The target was a MarR family transcriptional regulator from Steroidobacteraceae.

Target sequence: MVPDRFRQLGFLLKDVSRRYTRRFEERAQRFALTLPQCRVLILLQGNEGVSQKRLAELAELDPMTLVRILDRMEADGWVQRRFDPADRRAHTIWLTVAAGTVLEQIWLLIGETRAEMLQGLSGEERAQLVALLERVHANLNALPPLPADSADGAGTGRKATRSER

Starting binder sequence: GSFKGSPFGLEYQAPKVVENMKRKLDRLEEAAKEGEFKTPKAFKEGDDAYLLLKYAAKTLKKVELFDGADEFLERLEKVYKMVKENQ

The predicted pose of the binder on its target:
């Protein structure tokens, strides 16, 4: 069997993502930050005033995990909960000025990890890498959901509808 | 955009972060024009907002996630002069 460069493609996509994530987490750990904490803080920086429910959706965290993260961040003085004046049952989440330092550190960790991953690539090679990945992403993002291929026939069977991804 | 549950998705947030920074700068400018920074407490709030925006913009520039950072910083300094003039 002759080696095929496409056998390496799937492995490299998976392994690059895994190694990048581990490297980021190792850098963040030096500052007592976890990836979920970094994610919540960055999302808030772009979405201040969102509901706690919406923030959990954006962060892809279950609501109780988000509550624990927000409780710690509120105790650290980085976030505050406010009540919606029109709906006292709703909380919105806001950053404090004290979060500025930790947010700067998170962005620096992002930049440092990216620089390590791209080490040795020229500016042209980096631009080409991004352009090719954008094209591949667009191809996959444009795909329709595959049809359910269950045949009608079983009296109790029903065609399954499944969500994309 | 969509999130992949990895640190790759964090950089994707940079445009929304910049948009929020621009809205905060707009609000700072409006408050300065209305003369809202006359007391020591109000001035400290304006000074804190200035520093937060300044260092956020410098950091995003350093990591190459804010192309318009120089223009933003120039505007920020002009707005901060207005804040100081309220005193």
């Amino acid at each position: 069997m002759v080696p095929d460069r496409f056998r390496q493609l799937g492995f490299l996509l998976k392994d690059v993502s895994r190694r990048y994530t581990r490297r980021f987490e190792e850098r963040a750990q030096r500052f007592a930050l976890t990836l979920p904490q970094c994610r919540v803080l960055i999302l808030l920086q772009g979405n201040e005033g969102v509901s706690q429910k919406r923030l959990a959706e954006l962060a892809e965290l279950d609501p109780m995990t988000l509550v624990r993260i927000l409780d710690r961040m509120e105790a650290d003085g980085w976030v505050q909960r406010r009540f919606d004046p029109a709906d006292r049952r709703a909380h919105t989440i806001w950053l404090t000025v004290a979060a500025g330092t930790v947010l700067e550190q998170i962005w620096l960790l992002i930049g440092e990890t990216r620089a390590e991953m791209l080490q040795g690539l020229s500016g042209e090679e980096r631009a080409q890498l991004v352009a090719l990945l954008e094209r591949v992403h667009a191809n996959l993002n444009a795909l329709p959901p595959l049809p359910a291929d269950s045949a009608d026939g079983a009296g109790t069977g029903r065609k399954a509808t499944r969500s994309e991804r | 955009g969509s999130f992949k549950g990895s640190p790759f998705g964090l950089e994707y947030q940079a445009p929304k972060v910049v948009e929020n920074m621009k809205r905060k700068l707009d609000r700072l400018e409006e408050a300065a024009k209305e003369g809202e920074f006359k007391t020591p407490k109000a001035f400290k709030e304006g000074d804190d907002a200035y520093l937060l925006l300044k260092y956020a913009a410098k950091t995003l520039k350093k990591v190459e996630l804010f192309d318009g950072a120089d223009e933003f910083l120039e505007r920020l300094e002009k707005v901060y002069k207005m804040v100081k003039e309220n005193q």

All structures and binding effects here were computed rather than measured, and could be mistaken.

## Variant 1

The L10T, Q13R, K16R variant's predicted grip on the target was looser than the starting design's. In the binder's first helix, L10 had nestled among the target's F24, C38, R39, I42 and I110, and Q13 against I42 and L43. The binder shifted: T10 met H137 instead, and R13 found no lasting partner. R16 hydrogen-bonded to the target's G46 and N47, which apparently could not repay the lost hydrophobic contact.

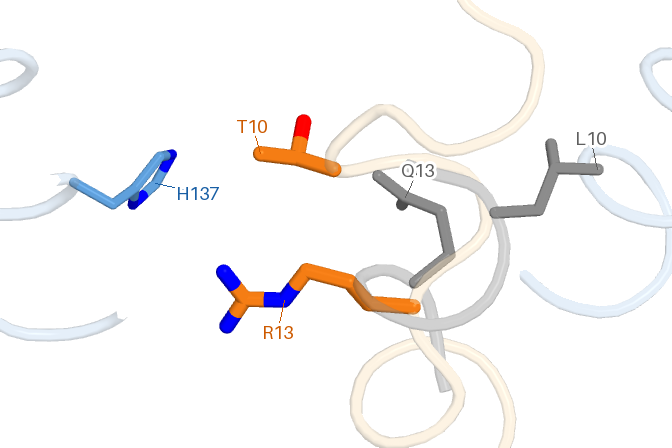
L10T and Q13R with target H137, the old binder laid onto the new pose (old side chains gray, new orange, target residues blue). Each close-up shows one of several predicted models, with close polar atoms joined by dashes; the description keeps to bonds found in a majority of the models.

## Variant 2

Introducing L10D and K62S lowered the binder's predicted affinity. Of leucine's partners on the target, D10 retained only I110, while S62, in the second helix, scarcely reached the L108 that lysine had leaned on. Placing a carboxylate in a largely hydrophobic pocket was probably costly, though both replacements shed contact.

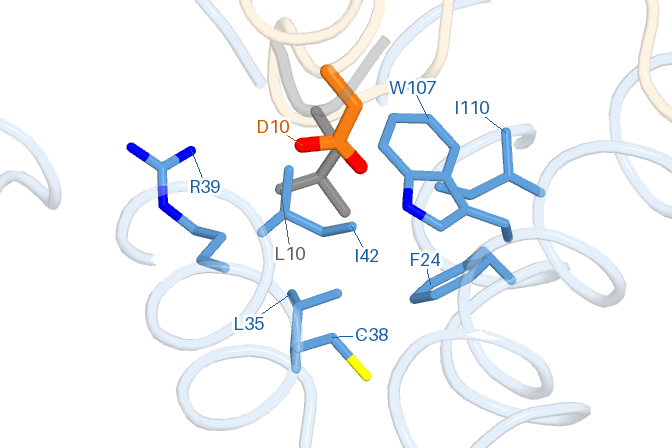
L10D with target F24, C38, R39, I42 and I110.

## Variant 3

P7V with V63T was expected to leave binding about as it was, so the starting design remained the running best. In the first helix, V7 kept proline's contacts with the target's Y20, T21 and F24, exchanging L35 for a backbone hydrogen bond to T21. T63, shaped much like valine, preserved the second helix's contacts with target L108, G111 and R114.

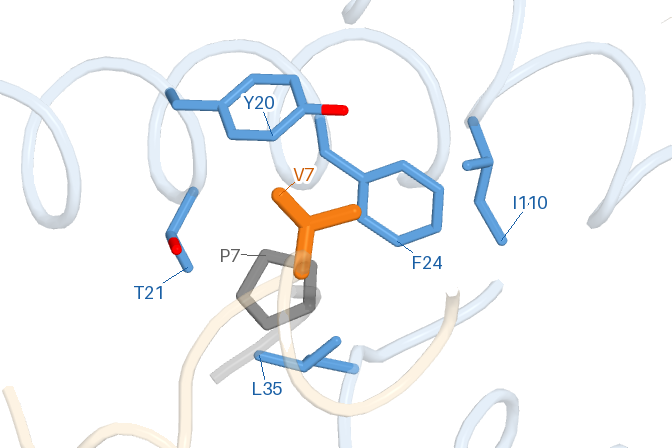
P7V with target Y20, T21, F24 and L35.

## Variant 4

Had the binder taken on P7L, N20Y and T59L, the predicted result would have been a large loss of binding. L7 sat much as valine had, also reaching the target's T113, and L59 kept threonine's partners, E104, W107 and L108. The binder's new tyrosine traded asparagine's hydrogen bond to the target's Q45 backbone for one to E48. These contacts did not explain so large a loss.

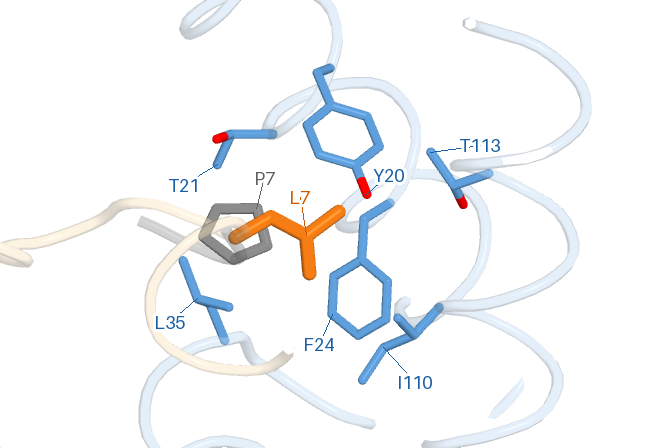
P7L with target Y20, T21, F24 and T113.

## Variant 5

With K16N, L60Y and L65N, modelled binding weakened greatly. The binder's L60, in the second helix, and L65, in the following loop, had both rested against the target's W107. Y60 still did, but N65 fell away, and the shorter N16 only grazed target G46. Losing nonpolar cover over the tryptophan was one plausible cause.

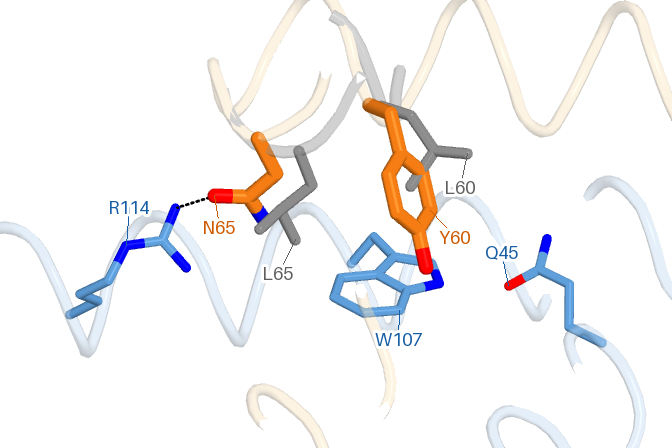
L60Y and L65N with target Q45, W107 and R114.

## Variant 6

The F8K, N20G, T59L variant's predicted grip was far looser, and it could not be placed reliably on the target. F8, in the first helix, had lain against the target's S17, Y20 and M117. Lysine might have suited that patch poorly, and glycine might have destabilized the helix while removing the hydrogen bond to target Q45, but no new contacts could be read.

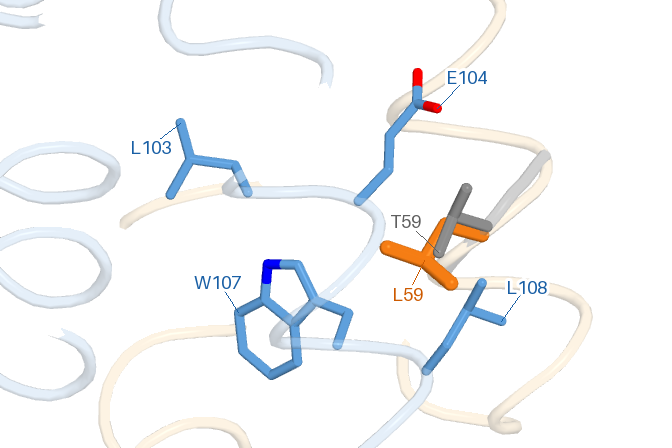
T59L with target E104, W107 and L108, the variant laid onto the earlier pose.

## Variant 7

Introducing F8W, L10I and L60A sharply lowered predicted affinity. W8 and I10 kept their predecessors' partners, whereas A60 was too short to hold the target's W107. That gap was the clearest suspect, although the bulkier ring or the branched isoleucine could also have fitted less well.

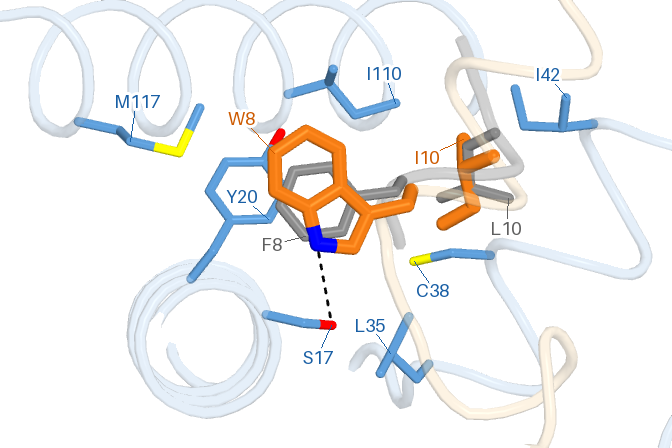
L10I and F8W with target S17, Y20, C38, I42, I110 and M117.

## Variant 8

G5F with V17K was expected to weaken binding greatly. F5, in the opening loop, gained contact with the target's L35 and R39. Where the first helix's V17 had simply touched target Q45, lysine hydrogen-bonded to it, reached W107 and formed a salt bridge with E104. However, the binder's D48 lost target V97 and T59 lost E104, suggesting that the new interactions unsettled the second helix.

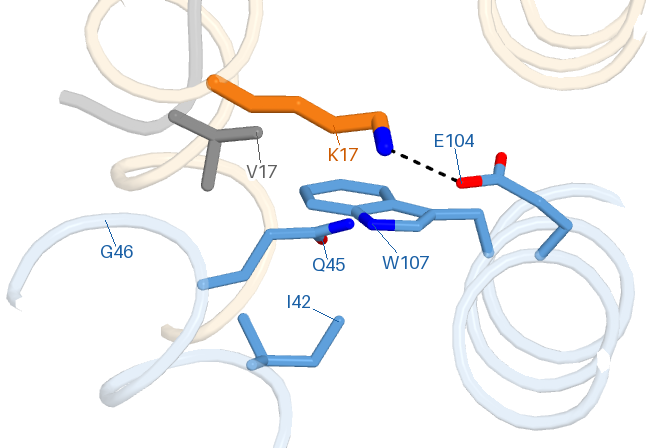
V17K with target Q45, E104 and W107.

## Variant 9

Had the binder adopted P7R, A14Y and V63T, the result would have been a large computed loss of binding. R7 abandoned proline's niche beside the target's Y20 and F24. In the first helix, Y14 only brushed the target's W107, which alanine had fitted against, and T63 kept just its backbone hydrogen bond to R114. Since V63T had been tolerated earlier, the two bulky replacements were likelier causes.

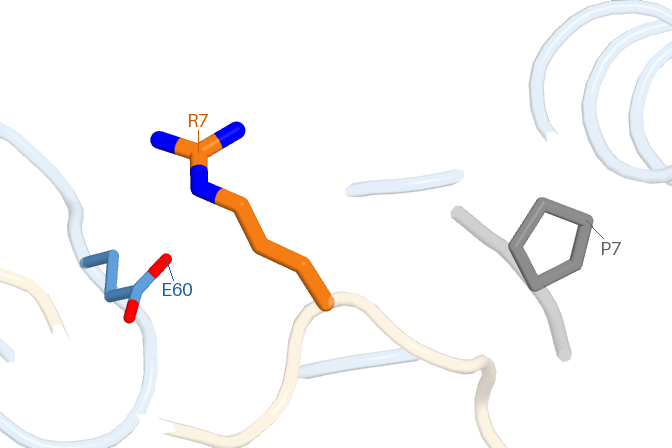
P7R with target E60, the old binder laid onto the new pose.

## Variant 10

With K4A and Y55L, predicted binding improved, and this variant became the running best. In the opening loop, A4 settled against the target's E60, which lysine had hardly reached. In the second helix, Y55 had only skimmed target E104, whereas L55 lay against both G100 and E104. Smaller nonpolar side chains seemingly allowed a closer fit, though neither replacement was tested alone.

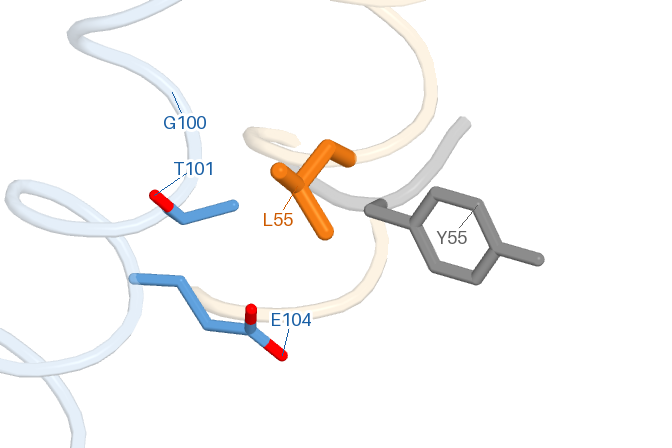
Y55L with target G100, T101 and E104.

## Variant 11

The S6L, A14R, L65Y variant's modelled grip was far looser than that of the new running best. L6 found no stable partner, and R14 largely lost alanine's contact with the target's W107. Y65 kept W107 and added I110 and a hydrogen bond to R114. Meanwhile the binder's P7 lost target Y20 and F24, and F8 lost M117, perhaps because arginine displaced the first helix.

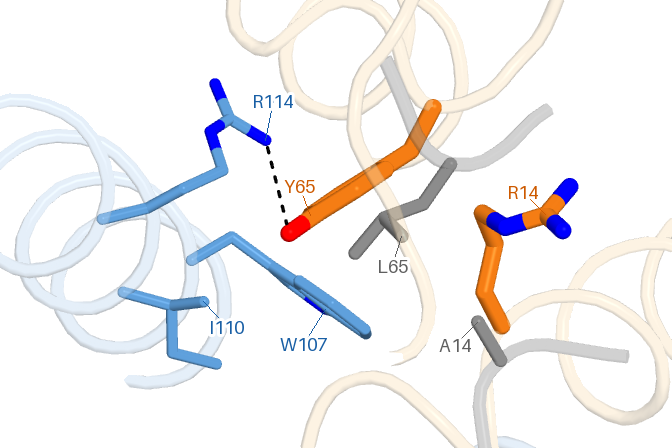
L65Y and A14R with target W107, I110 and R114.

## Variant 12

Introducing L60E and L65E greatly lowered predicted affinity and left the binder's placement uncertain. Both leucines had covered the target's W107. Glutamates would be poor substitutes beside that aromatic ring and might also repel each other.

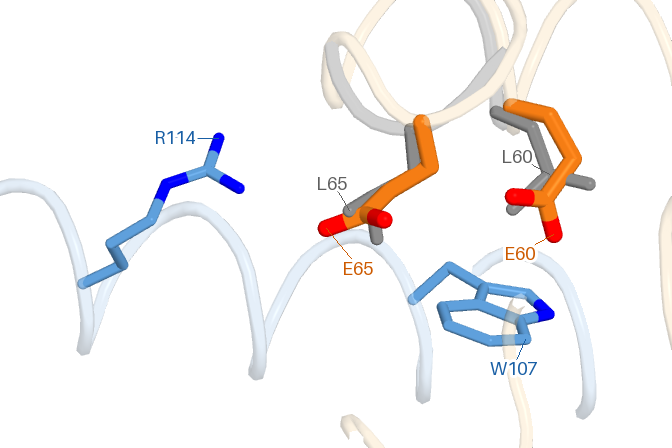
L65E and L60E with target W107 and R114, the variant laid onto the earlier pose.

## Variant 13

G5K with L52I was expected to leave binding essentially unchanged, and neither was kept. Like glycine, K5 made only glancing contact with the target. In the second helix, I52 maintained leucine's hydrophobic contact with target V97.

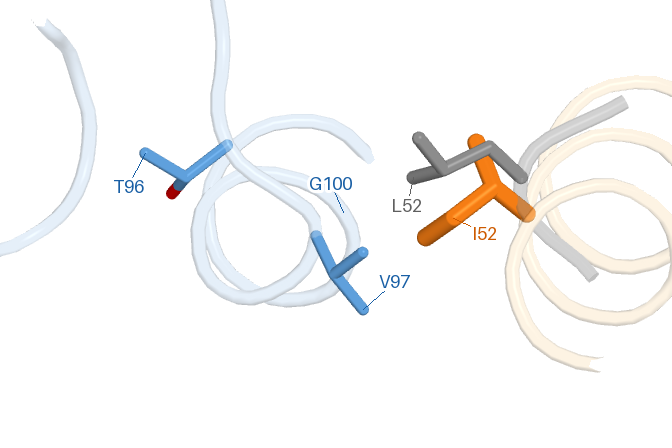
L52I with target T96, V97 and G100.

## Variant 14

Had the binder taken on P7N and A14F, a loss of binding would have been predicted. N7 kept the target's Y20 and F24 and made a backbone hydrogen bond to T21, but lost L35. F14 touched W107, as alanine had, without gaining partners. A polar amide among aromatic rings or crowding at position 14 might have been responsible.

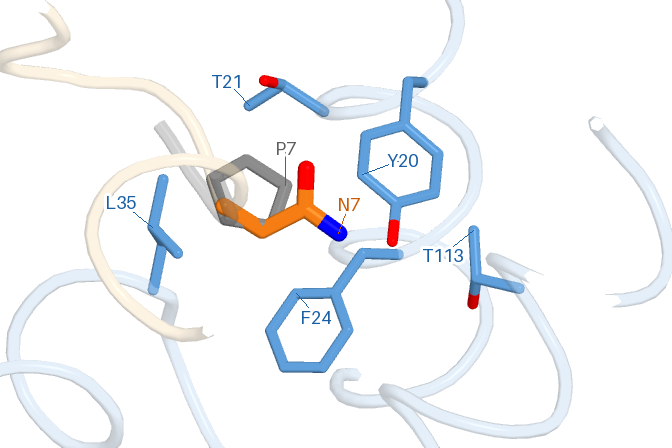
P7N with target Y20, T21, F24 and L35.

## Variant 15

With G5D and L52M, computed binding held roughly steady, and the running best stood. D5 stayed at the fringe of the target's T21 and L35, while M52 kept V97 and extended to T96. Position 5 thus appeared to accept either charge, and position 52 several hydrophobic shapes.

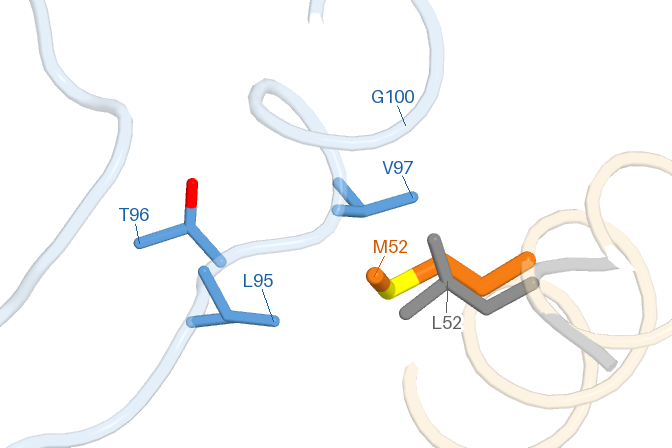
L52M with target T96, V97 and G100.

## Variant 16

The G1S, P7A, Q13M variant's predicted grip was tighter, making it the running best. S1, like glycine, had no persistent target contact. A7 kept the target's Y20, T21 and F24 and traded L35 for a backbone hydrogen bond to T21. M13 retained glutamine's partners, I42 and L43, and added R39. The binder's S6 gained a hydrogen bond to target S17, and E11 exchanged its salt bridge with R114 for a hydrogen bond to Y20. Methionine's nonpolar chain plausibly suited its hydrophobic neighbors, but the gain belonged to the replacements together.

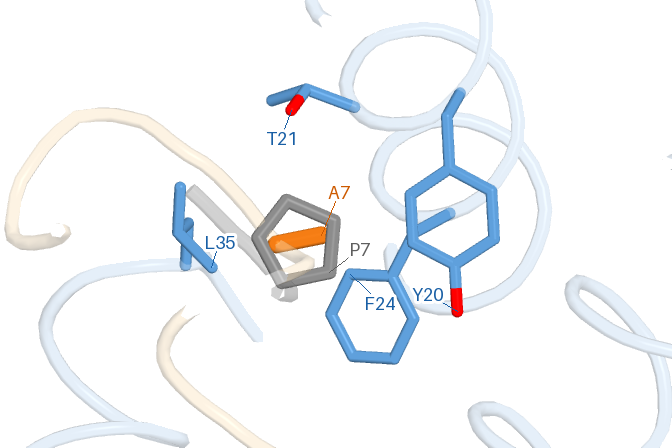
P7A with target Y20, T21, F24 and L35.

## Variant 17

Introducing D48L and E64K kept predicted affinity about level, and neither was carried forward. In the second helix, L48 touched the target's V97 as aspartate had, while K64, in the following loop, lost only a faint contact with R114. Elsewhere, the binder gained a hydrogen bond from S6 to target T21, but K16, N20 and L52 lost contacts.

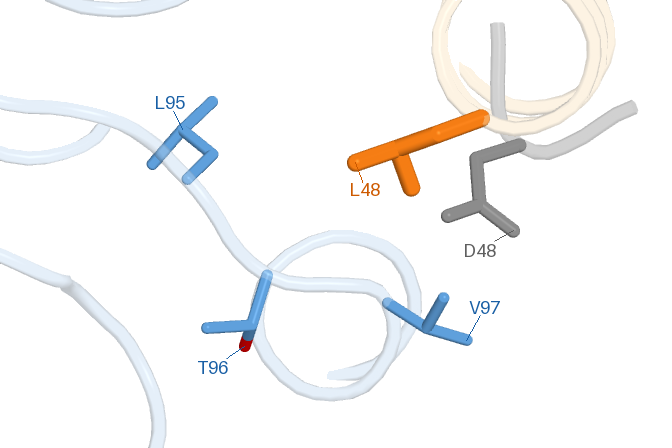
D48L with target L95, T96 and V97.

## What the predictions favored

The best design overall was variant 16, which carried G1S, K4A, P7A, Q13M and Y55L and was predicted to bind far better than the starting design.

Final binder sequence: SSFAGSAFGLEYMAPKVVENMKRKLDRLEEAAKEGEFKTPKAFKEGDDAYLLLKLAAKTLKKVELFDGADEFLERLEKVYKMVKENQ

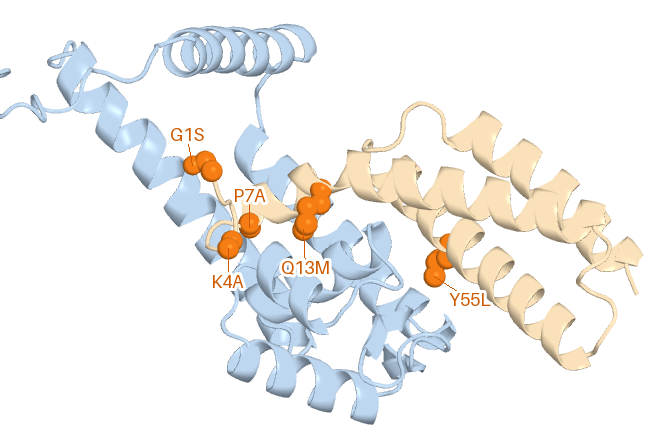
The final complex, with the target pale blue, the binder pale orange and side chains differing from the start as orange spheres.

Along the first helix, the predictions favored a small nonpolar residue at binder position 7 beside the target's Y20 and F24, phenylalanine at 8 against Y20 and M117, leucine at 10 in the pocket lined by F24, I42 and I110, and methionine at 13 over I42 and L43. At the polar edge, binder N20 hydrogen-bonded to the target's Q45 backbone, and K24 paired with target E48.

The target's W107 was best served by alanine at binder position 14 and leucines at 60 and 65. Nearby, leucine at 55 fitted target G100 and E104, and valine or threonine at 63 suited L108 and G111. Alanine suited position 4, while 48, 52 and 64 tolerated the changes tried, as did 5 apart from the variant with phenylalanine.

Although replacements always came in groups, the predictions argued against polar or charged side chains at 7, 8 and 10, bulk at 14, and short or charged residues at 60 and 65. New hydrogen bonds and salt bridges did not rescue variants that disturbed this close nonpolar fit.